# Fitting an antibody to a bacteriocin immunity protein

This site on a bacteriocin immunity protein from Bacillota poses a mixed chemical problem: a run of acidic side chains sits among hydrophobic patches on a largely helical surface. An antibody Fv that covers those patches also risks stripping water from the carboxylates, which is costly.

Target: MFSLFDINHHLQKLTLKRIKQMCTSNKTDIDDQNLKVILKIIKDNPHAVIDEDYHPLLLVEISKETNLEVSNRFKPILENYIMREIK

Starting Fv: VH: EVQLLESGGGLVQPGGSLRLSCAASGFTIGEYDMSWVRQAPGKGLEWVSSIFFIGGNTYYADSVKGRFTISRDNSKNTLYLQMNSLRAEDTAVYYCARRPLGSMLSPTTLDVWGQGTTVTVSS VL: QAVLTQPASLSASPGASASLTCTLRSGINVGEFAIYWYQQKPGSPPQYLLRYRDDSSKQQGSGVPSRFSGSKDASANAGILLISGLQSEDEADYYCMIKGWYKVVFGGGTKLTVL

The two are predicted to dock like this:
Amino acid sequence: MFSLFDINHHLQKLTLKRIKQMCTSNKTDIDDQNLKVILKIIKDNPHAVIDEDYHPLLLVEISKETNLEVSNRFKPILENYIMREIK
Amino acid sequence: EVQLLESGGGLVQPGGSLRLSCAASGFTIGEYDMSWVRQAPGKGLEWVSSIFFIGGNTYYADSVKGRFTISRDNSKNTLYLQMNSLRAEDTAVYYCARRPLGSMLSPTTLDVWGQGTTVTVSS
Amino acid sequence: QAVLTQPASLSASPGASASLTCTLRSGINVGEFAIYWYQQKPGSPPQYLLRYRDDSSKQQGSGVPSRFSGSKDASANAGILLISGLQSEDEADYYCMIKGWYKVVFGGGTKLTVL
């Protein structure tokens, strides 16, 4: 059973390659530049990734640094792939 | 049993300082986001400050920014609020609270509050 | 404009239901946020009641009776605390809360009177 510190460890180990695989599995098209920006945001704000009640606010931050369409496309990747992988 | 116990409240003059403590038992304080919330006499709840479990980042309400400092000592399982340059409008009962997490990561009680400690700022 | 707006008071009879609203400011969609609810009786600290985001993402506080439940009214942009089968001990102040970016936001509170 993973502690919150272990879950953050899993989050910090995520790579661009792994996020791209998640996007491919979900048939989601997000370019590499935007994925690099997103990866930085989620690694810099682990509290907002781990606590799903922050996800709407995290998606607003992603939208500010990319755009609304990219953030909307990333939402299922965050909620269905990243959350499963870091647990 | 999960518990929070505040202490360190009292009567202080404007411009004075006070340090509040919040002792936690039944859980590890460093594994949760923790907050201070205050309630002026006859008024509603007002968030004061939070400290996040990951990274230890701290945040403050605009009304206290620059005057109050939240901190914790994980070896003592204790949360602190250092209050400087106190004003009459800081008069309140001060609660510490464990902030609720999303349900998928925490199978237990999502929020715990202490009994509060009273701070009175008066000439 | 307050982020969360609650009516200052509400009265209801024993055995009836009370529906307490927590309305979010225009531009903040209630559908996106978990709404947290707290009860406070005179002389006591607040107590956590429940959290409601949607039917698949909700949590009842420890020891909180099932007659307390959360929901949302999307057309009113509001979170709802429903208390059914009202009892005299339900007379209290009720606060809603949401998590903001780096902060916590409380509503102004509703005083529920059971008469």
């Amino acid at each position: 059973m993973f502690s919150l510190f272990d879950i953050n460890h899993h989050l910090q180990k995520l790579t661009l390659k792994r996020i791209k695989q998640m996007c491919t599995s979900n048939k989601t098209d997000i370019d590499d530049q935007n994925l690099k920006v997103i990866l930085k945001i989620i690694k810099d704000n682990p509290h907002a990734v781990i606590d799903e009640d922050y996800h709407p606010l995290l998606l607003v931050e992603i939208s500010k640094e990319t755009n609304l369409e990219v953030s909307n496309r990333f939402k299922p990747i965050l909620e269905n792939y990243i959350m499963r992988e870091i647990k | 049993e999960v518990q929070l116990l505040e202490s360190g409240g009292g009567l202080v003059q404007p411009g004075g300082s006070l340090r509040l403590s919040c002792a936690a038992s039944g859980f590890t304080i460093g594994e949760y986001d923790m907050s201070w919330v205050r309630q002026a006499p006859g008024k509603g709840l007002e968030w004061v400050s939070s400290i996040f479990f990951i990274g230890g980042n701290t945040y403050y309400a605009d009304s206290v920014k620059g005057r109050f400092t939240i901190s914790r000592d994980n070896s003592k399982n204790t949360l602190y609020l250092q209050m400087n340059s106190l004003r009459a409008e800081d008069t309140a009962v001060y609660y510490c609270a464990r902030r609720p997490l999303g349900s998928m990561l925490s199978p237990t009680t999502l929020d715990v509050w202490g009994q509060g400690t009273t701070v009175t700022v008066s000439s | 404009q307050a982020v969360l707006t609650q009516p200052a008071s509400l009265s209801a009879s024993p055995g009836a239901s009370a529906s307490l609203t927590c309305t979010l400011r225009s531009g903040i969609n209630v559908g996106e946020f978990a709404i947290y609810w707290y009860q406070q009786k005179p002389g006591s600290p607040p107590q956590y009641l429940l959290r409601y985001r949607d039917d698949s993402s909700k949590q009842q506080g420890s020891g909180v009776p099932s007659r307390f439940s959360g929901s949302k009214d999307a057309s009113a942009n509001a979170g709802i605390l429903l208390i059914s089968g009202l009892q005299s001990e339900d007379e209290a102040d009720y606060y809603c809360m949401i998590k903001g970016w780096y902060k916590v936001v409380f509503g102004g509170g509703t005083k529920l009177t059971v008469l």

All structures here, and every gain, loss or tie, are computed estimates rather than measurements. Numbering is sequential along each chain, not by an antibody scheme. Binder residues carry VH or VL, and unlabelled residues belong to the target. Each variant is compared with the working design, meaning the best so far.

## 1. VH 53 and 105, VL 33

Swapping VH phenylalanine 53 to tyrosine, VH leucine 105 to alanine and VL phenylalanine 33 to proline is predicted to diminish binding. In CDR-H2, the tyrosine keeps Leu4 and adds Phe5. However, the CDR-H3 alanine gives up leucine's packing on Leu4, Ile50 and Lys87, and the CDR-L1 proline loses Pro56 and Leu57. The lost hydrophobic coverage probably outweighs the gain, and the starting design stays.

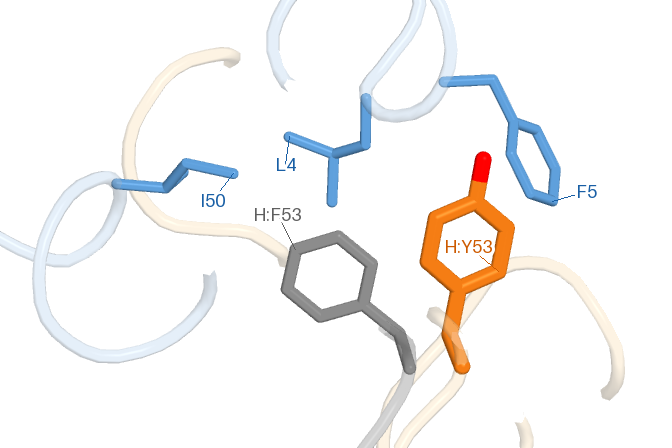
VH phenylalanine 53 to tyrosine, with the old side chain gray, the new one orange, and target Leu4, Phe5 and Ile50 blue. Only one of the repeated predictions is pictured each time, with dashes for its possible hydrogen bonds; the discussion ignores those that don't recur across predictions.

## 2. VH 30, VL 99

VH glycine 30 to serine with VL lysine 99 to tyrosine comes out behind in the prediction. The CDR-H1 glycine has no steady contact, whereas the CDR-L3 lysine forms a salt bridge with Asp51 and rests against Tyr54. Removing that charge is a plausible cause, but the variant cannot be placed reliably on the target, so its contacts are unknown.

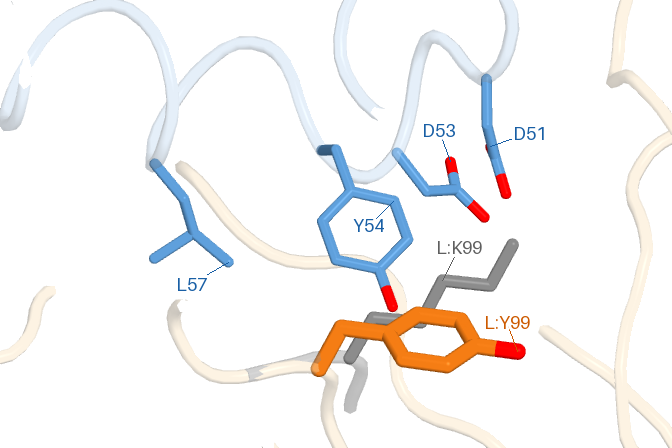
VL lysine 99 to tyrosine, with target Asp51, Asp53, Tyr54 and Leu57.

## 3. VH 57, VL 103

With VH asparagine 57 to lysine and VL lysine 103 to glycine, the modelled interface improves. The longer side chain in CDR-H2 hydrogen-bonds to Asn45, where asparagine has no lasting partner. VL 103, in CDR-L3, makes no steady contact either way.

Elsewhere, VH Phe52 gains Tyr54, VH Phe53 gains His47 and VH Leu101 gains Asp51, while some packing on Lys87 and Pro56 goes. The benefit may therefore extend beyond the new hydrogen bond. Both swaps enter the working design.

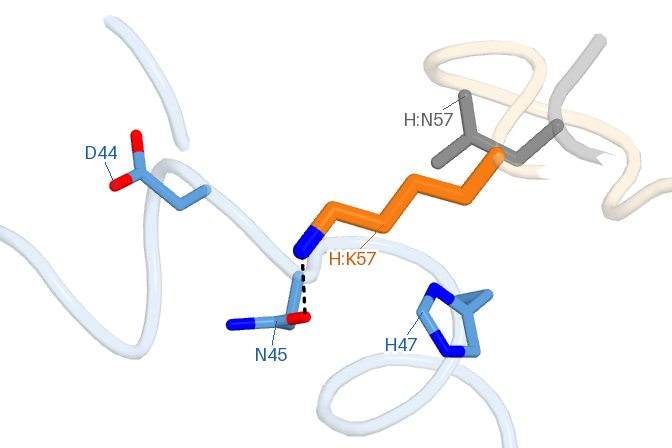
VH asparagine 57 to lysine, with target Asp44, Asn45 and His47.

## 4. VH 58 and 103, VL 33

Together, VH threonine 58 to isoleucine, VH serine 103 to arginine and VL phenylalanine 33 to tyrosine are predicted to boost binding. VH 58, in CDR-H2, stays off the target. The CDR-H3 arginine loses serine's hydrogen bond to the Ile50 backbone and only grazes Phe2 and Leu4. The tyrosine covers Pro56 as well as Leu57.

The pose also shifts: VH Arg99 pairs with Asp51, VH Ile54 reaches Ile50 and VH Lys57 lies against His47, while VH Phe53 leaves His47 and Ile50. This reseating may matter more than any single side chain. All three swaps are carried forward.

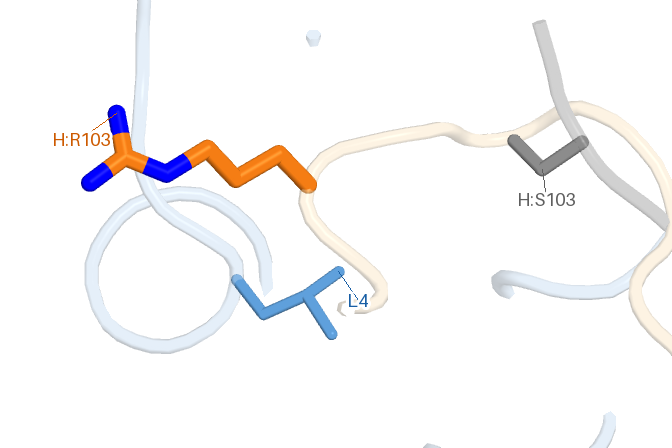
VH serine 103 to arginine near target Leu4, with the old binder laid onto the new pose.

## 5. VH 52, 102 and 105

The combination of VH phenylalanine 52 to proline, VH glycine 102 to alanine and VH leucine 105 to phenylalanine is strongly disfavored by the calculation. Proline removes the ring lying against His47 and Tyr54, and may distort CDR-H2. In CDR-H3, alanine gains a backbone hydrogen bond to Asp51, while phenylalanine keeps Ile7 and Ile50 but loses Met83 and Lys87. A bigger hydrophobe does not necessarily cover more of the target.

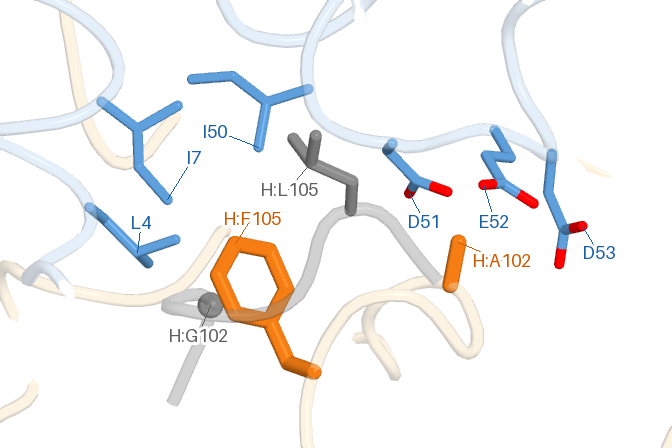
VH leucine 105 to phenylalanine and glycine 102 to alanine near target Leu4, Ile7, Ile50 and Asp51, with the old binder laid onto the new pose.

## 6. VH 52, VL 33 and 53

This variant changes VH phenylalanine 52 to tyrosine, VL tyrosine 33 to phenylalanine and VL arginine 53 to phenylalanine, and the modelled interface deteriorates. Both ring-for-ring swaps preserve their packing, and VH Tyr52 adds a hydrogen bond to Tyr54. The likeliest cost is in CDR-L2, where phenylalanine offers nothing in place of arginine's salt bridge to Glu52.

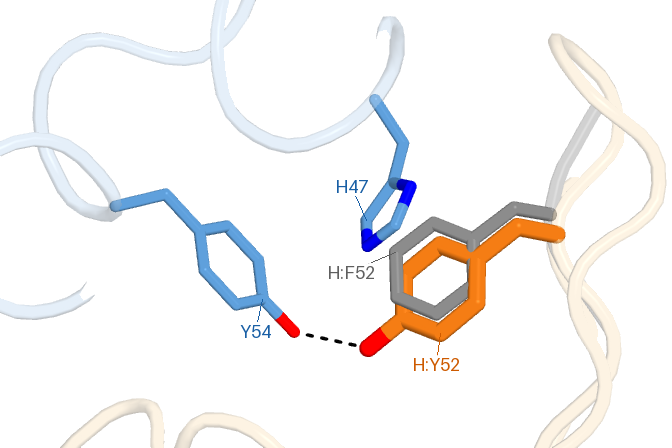
VH phenylalanine 52 to tyrosine, with target His47 and Tyr54.

## 7. VH 57, VL 34 and 36

VH lysine 57 to leucine, VL alanine 34 to serine and VL tyrosine 36 to arginine come out far behind in the prediction. Locally, each looks reasonable. Leucine keeps His47, and in CDR-L1 serine trades packing on Asp53 for a hydrogen bond, while arginine replaces tyrosine's hydrogen bond and packing there with a salt bridge.

VL Lys99 also picks up Asp53, but VL Arg51 loses it and VL Arg53 loses Glu52. Crowding new partners around one carboxylate seems to disrupt the existing network.

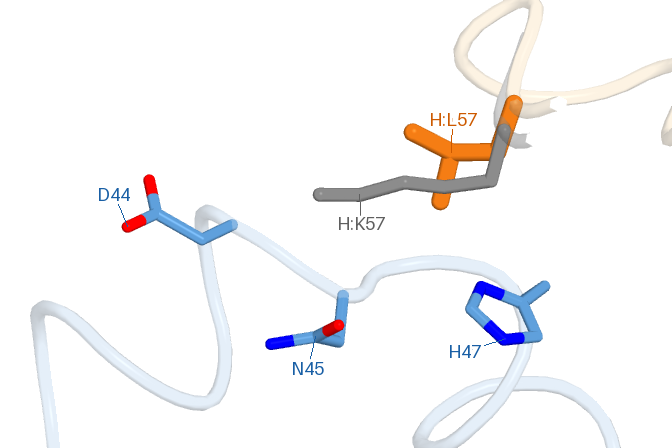
VH lysine 57 to leucine, with target Asp44, Asn45 and His47.

## 8. VH 99, VL 36

Pairing VH arginine 99 to valine with VL tyrosine 36 to arginine leaves predicted binding about the same. CDR-H3 loses its salt bridge to Asp51, though VH Leu101 and the VH Gly102 backbone now engage that residue. Meanwhile, VL Arg36 bridges to Asp53, this time without displacing the other VL arginines. Gains and losses may cancel, and neither swap is kept.

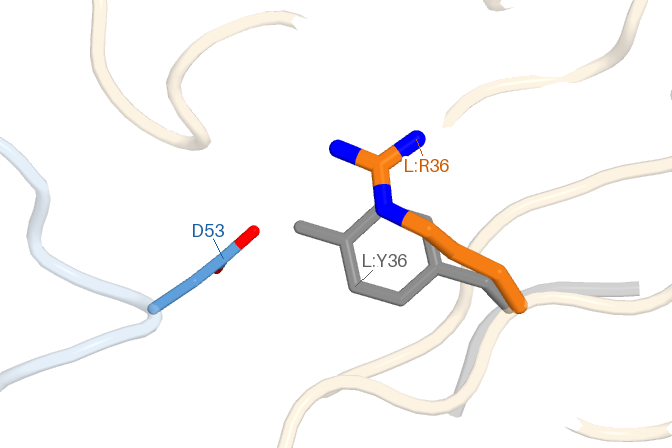
VL tyrosine 36 to arginine, with target Asp53.

## 9. VH 105, VL 53

The calculation disfavors VH leucine 105 to methionine with VL arginine 53 to tyrosine. Methionine settles on Leu4, leaving the patch of Ile7, Ile50, Met83 and Lys87 that branched leucine covers. Tyrosine loses the Glu52 salt bridge and finds no steady replacement. Either loss could explain the result.

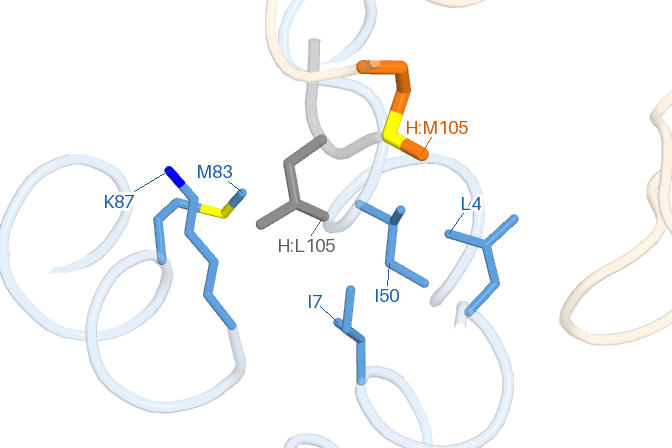
VH leucine 105 to methionine, with target Leu4, Ile7, Ile50, Met83 and Lys87.

## 10. VH 102, VL 53

VH glycine 102 to leucine, again with VL arginine 53 to tyrosine, is predicted to diminish binding. Where glycine only brushes Leu4, leucine packs against Leu4, Ile50 and Asp51. But the VL 53 bridge to Glu52 disappears, and VL Tyr33 slips off Pro56. The added packing apparently cannot make up the difference, and replacing a flexible glycine may carry its own cost.

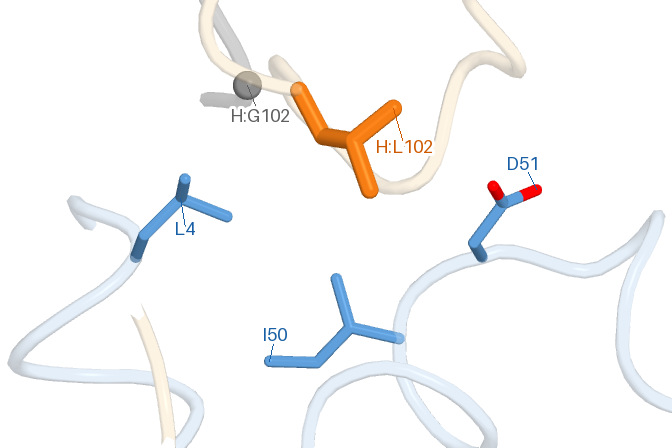
VH glycine 102 to leucine, with target Leu4, Ile50 and Asp51.

## 11. VH 55 and 59

After two CDR-H2 swaps, VH glycine 55 to arginine and VH tyrosine 59 to leucine, the modelled interface deteriorates. Arginine firms up a marginal contact with Pro46 and hydrogen-bonds to the Asp44 backbone, while leucine drops tyrosine's light touch on Asn45 and His47.

The cost may lie farther away. VH Arg99 loses Asp51, VH Ile54 loses Leu4, and VL Arg53 exchanges its Glu52 salt bridge for a hydrogen bond to that residue's backbone.

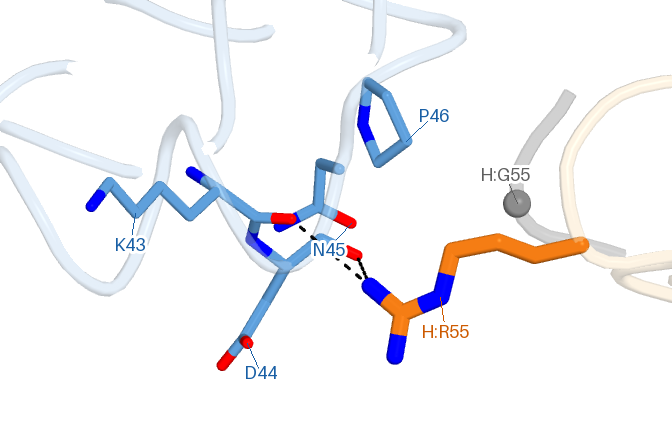
VH glycine 55 to arginine, with target Lys43, Asp44, Asn45 and Pro46.

## 12. VH 103, VL 32 and 51

A variant with VH arginine 103 to tyrosine, VL glutamate 32 to aspartate and VL arginine 51 to asparagine comes out behind in the prediction. VH 103 remains peripheral, now skimming Glu52, and the CDR-L1 aspartate keeps Pro56, though VL Tyr33 loses it. The framework residue VL Arg51 bridges to both Glu52 and Asp53, whereas short, neutral asparagine holds neither. That is probably the main loss.

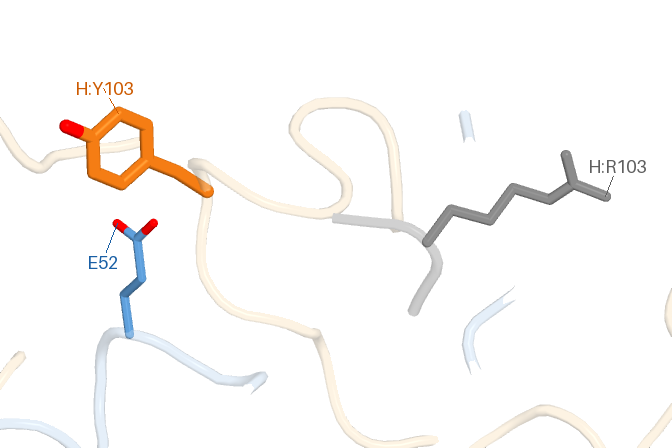
VH arginine 103 to tyrosine near target Glu52, with the old binder laid onto the new pose.

## 13. VL 32 and 33

VL glutamate 32 to isoleucine with VL tyrosine 33 to isoleucine comes out roughly level in the prediction. VL Ile32 scarcely reaches Pro56, while VL Ile33 keeps Pro56 but loses Leu57. This part of CDR-L1 appears to tolerate thinner packing, with no strict need for a ring. The working design is unchanged.

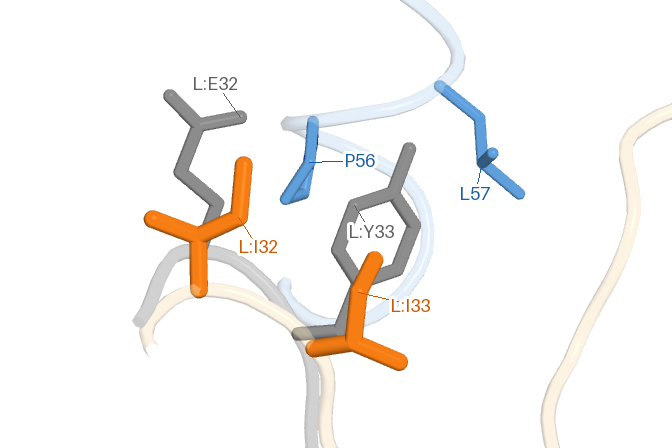
VL glutamate 32 to isoleucine and tyrosine 33 to isoleucine, with target Pro56 and Leu57.

## 14. VL 32 and 51

Changing VL glutamate 32 to valine and VL arginine 51 to histidine is predicted to diminish binding sharply. Valine still rests on Pro56. Histidine, shorter than arginine and mostly uncharged at neutral pH, gives up the bridges to Glu52 and Asp53 and only grazes the latter. VL Lys99 picks up Asp53, and VH Leu105 loses Ile50. Since VL 32 accepts a similar hydrophobe in variant 13, suspicion falls on the missing arginine.

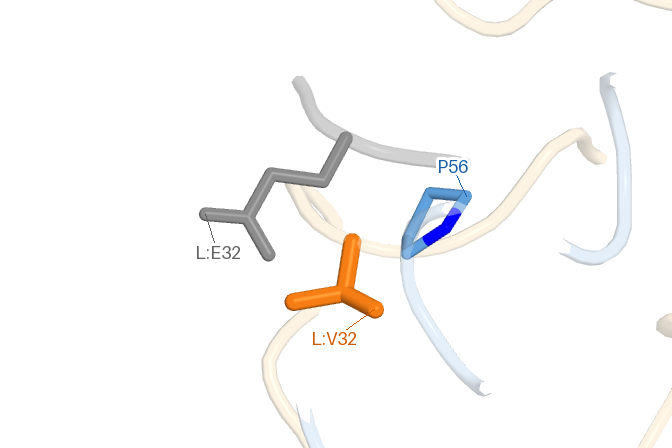
VL glutamate 32 to valine, with target Pro56.

## 15. VL 51, 57 and 99

VL arginine 51 to tyrosine, VL serine 57 to lysine and VL lysine 99 to glutamine are jointly disfavored by the calculation. Tyrosine holds neither Glu52 nor Asp53. Glutamine keeps lysine's packing and hydrogen-bonds to Tyr54, but forfeits the Asp51 salt bridge.

In CDR-L2, the new lysine turns serine's hydrogen bond to Glu52 into a salt bridge, and VL Arg53 gains Asp53. The compensation seems incomplete, suggesting that the placement of positive charge matters.

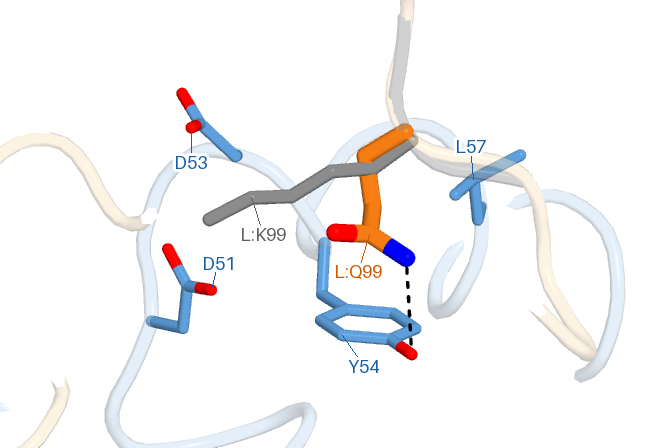
VL lysine 99 to glutamine, with target Asp51, Asp53, Tyr54 and Leu57.

## 16. VH 102, VL 36 and 101

With VH glycine 102 to isoleucine, VL tyrosine 36 to lysine and VL tryptophan 101 to isoleucine, the modelled interface deteriorates severely. In the working design, the CDR-L3 tryptophan spans Asn45, Ala48, Leu57, Leu58 and Glu61, and the tyrosine hydrogen-bonds to Asp53. Isoleucine is unlikely to match the broad indole ring, but no dependable pose emerges, so contacts cannot assign the blame.

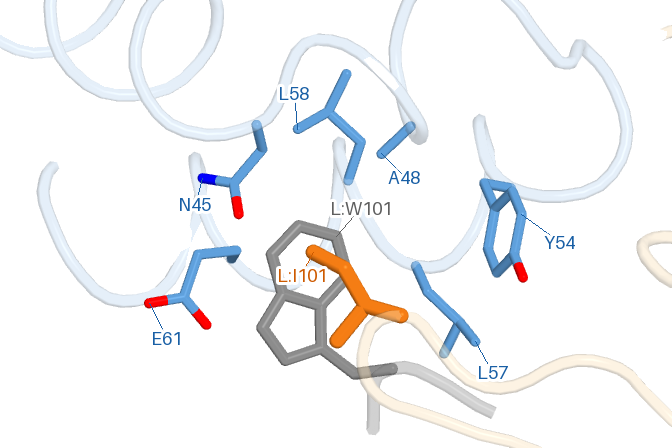
VL tryptophan 101 to isoleucine, with target Asn45, Ala48, Tyr54, Leu57, Leu58 and Glu61.

## The resulting design

Variant 4 is the overall best and comes out far ahead of the start in the prediction, with a confidently modelled interface. It carries VH asparagine 57 to lysine, VH threonine 58 to isoleucine, VH serine 103 to arginine, VL phenylalanine 33 to tyrosine and VL lysine 103 to glycine.

Final Fv: VH: EVQLLESGGGLVQPGGSLRLSCAASGFTIGEYDMSWVRQAPGKGLEWVSSIFFIGGKIYYADSVKGRFTISRDNSKNTLYLQMNSLRAEDTAVYYCARRPLGRMLSPTTLDVWGQGTTVTVSS VL: QAVLTQPASLSASPGASASLTCTLRSGINVGEYAIYWYQQKPGSPPQYLLRYRDDSSKQQGSGVPSRFSGSKDASANAGILLISGLQSEDEADYYCMIKGWYGVVFGGGTKLTVL

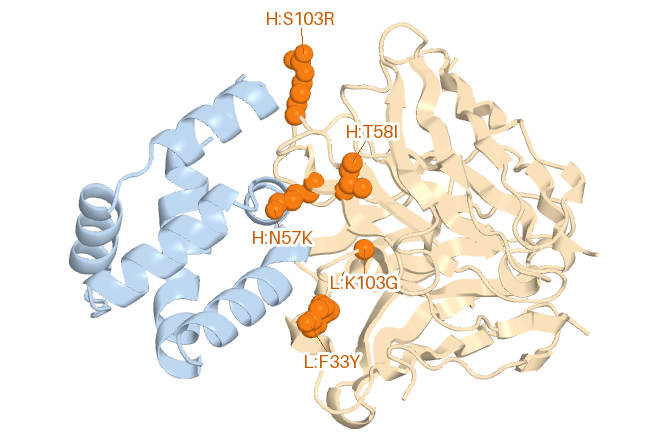
The final complex, with the target pale blue, the binder pale orange and side chains that differ from the start as orange spheres.

## What this target wants

The predictions favor long, positive side chains facing the acidic run: VL Arg51 at Glu52 and Asp53, VL Arg53 at Glu52, and VL Lys99 at Asp51. Every variant replacing one of these falls behind, although each also carries other swaps. VH Arg99 and VL Tyr36 support this network but can be changed together at little predicted cost.

Around the charges, the calculation favors well-fitted hydrophobes: leucine at VH 105 against Ile7, Ile50 and Met83, an aromatic ring at VH 52 against His47 and Tyr54, and probably tryptophan at VL 101 over Leu57 and Leu58. Lysine at VH 57 appears to suit the polar surface around Asn45 and His47, while VL 32 and 33 are more forgiving.

The predictions argue against putting proline in place of contacting rings, shrinking or reshaping VH Leu105, crowding Asp53 until its partners are displaced, and trading the VL salt bridges for extra packing or hydrogen bonds.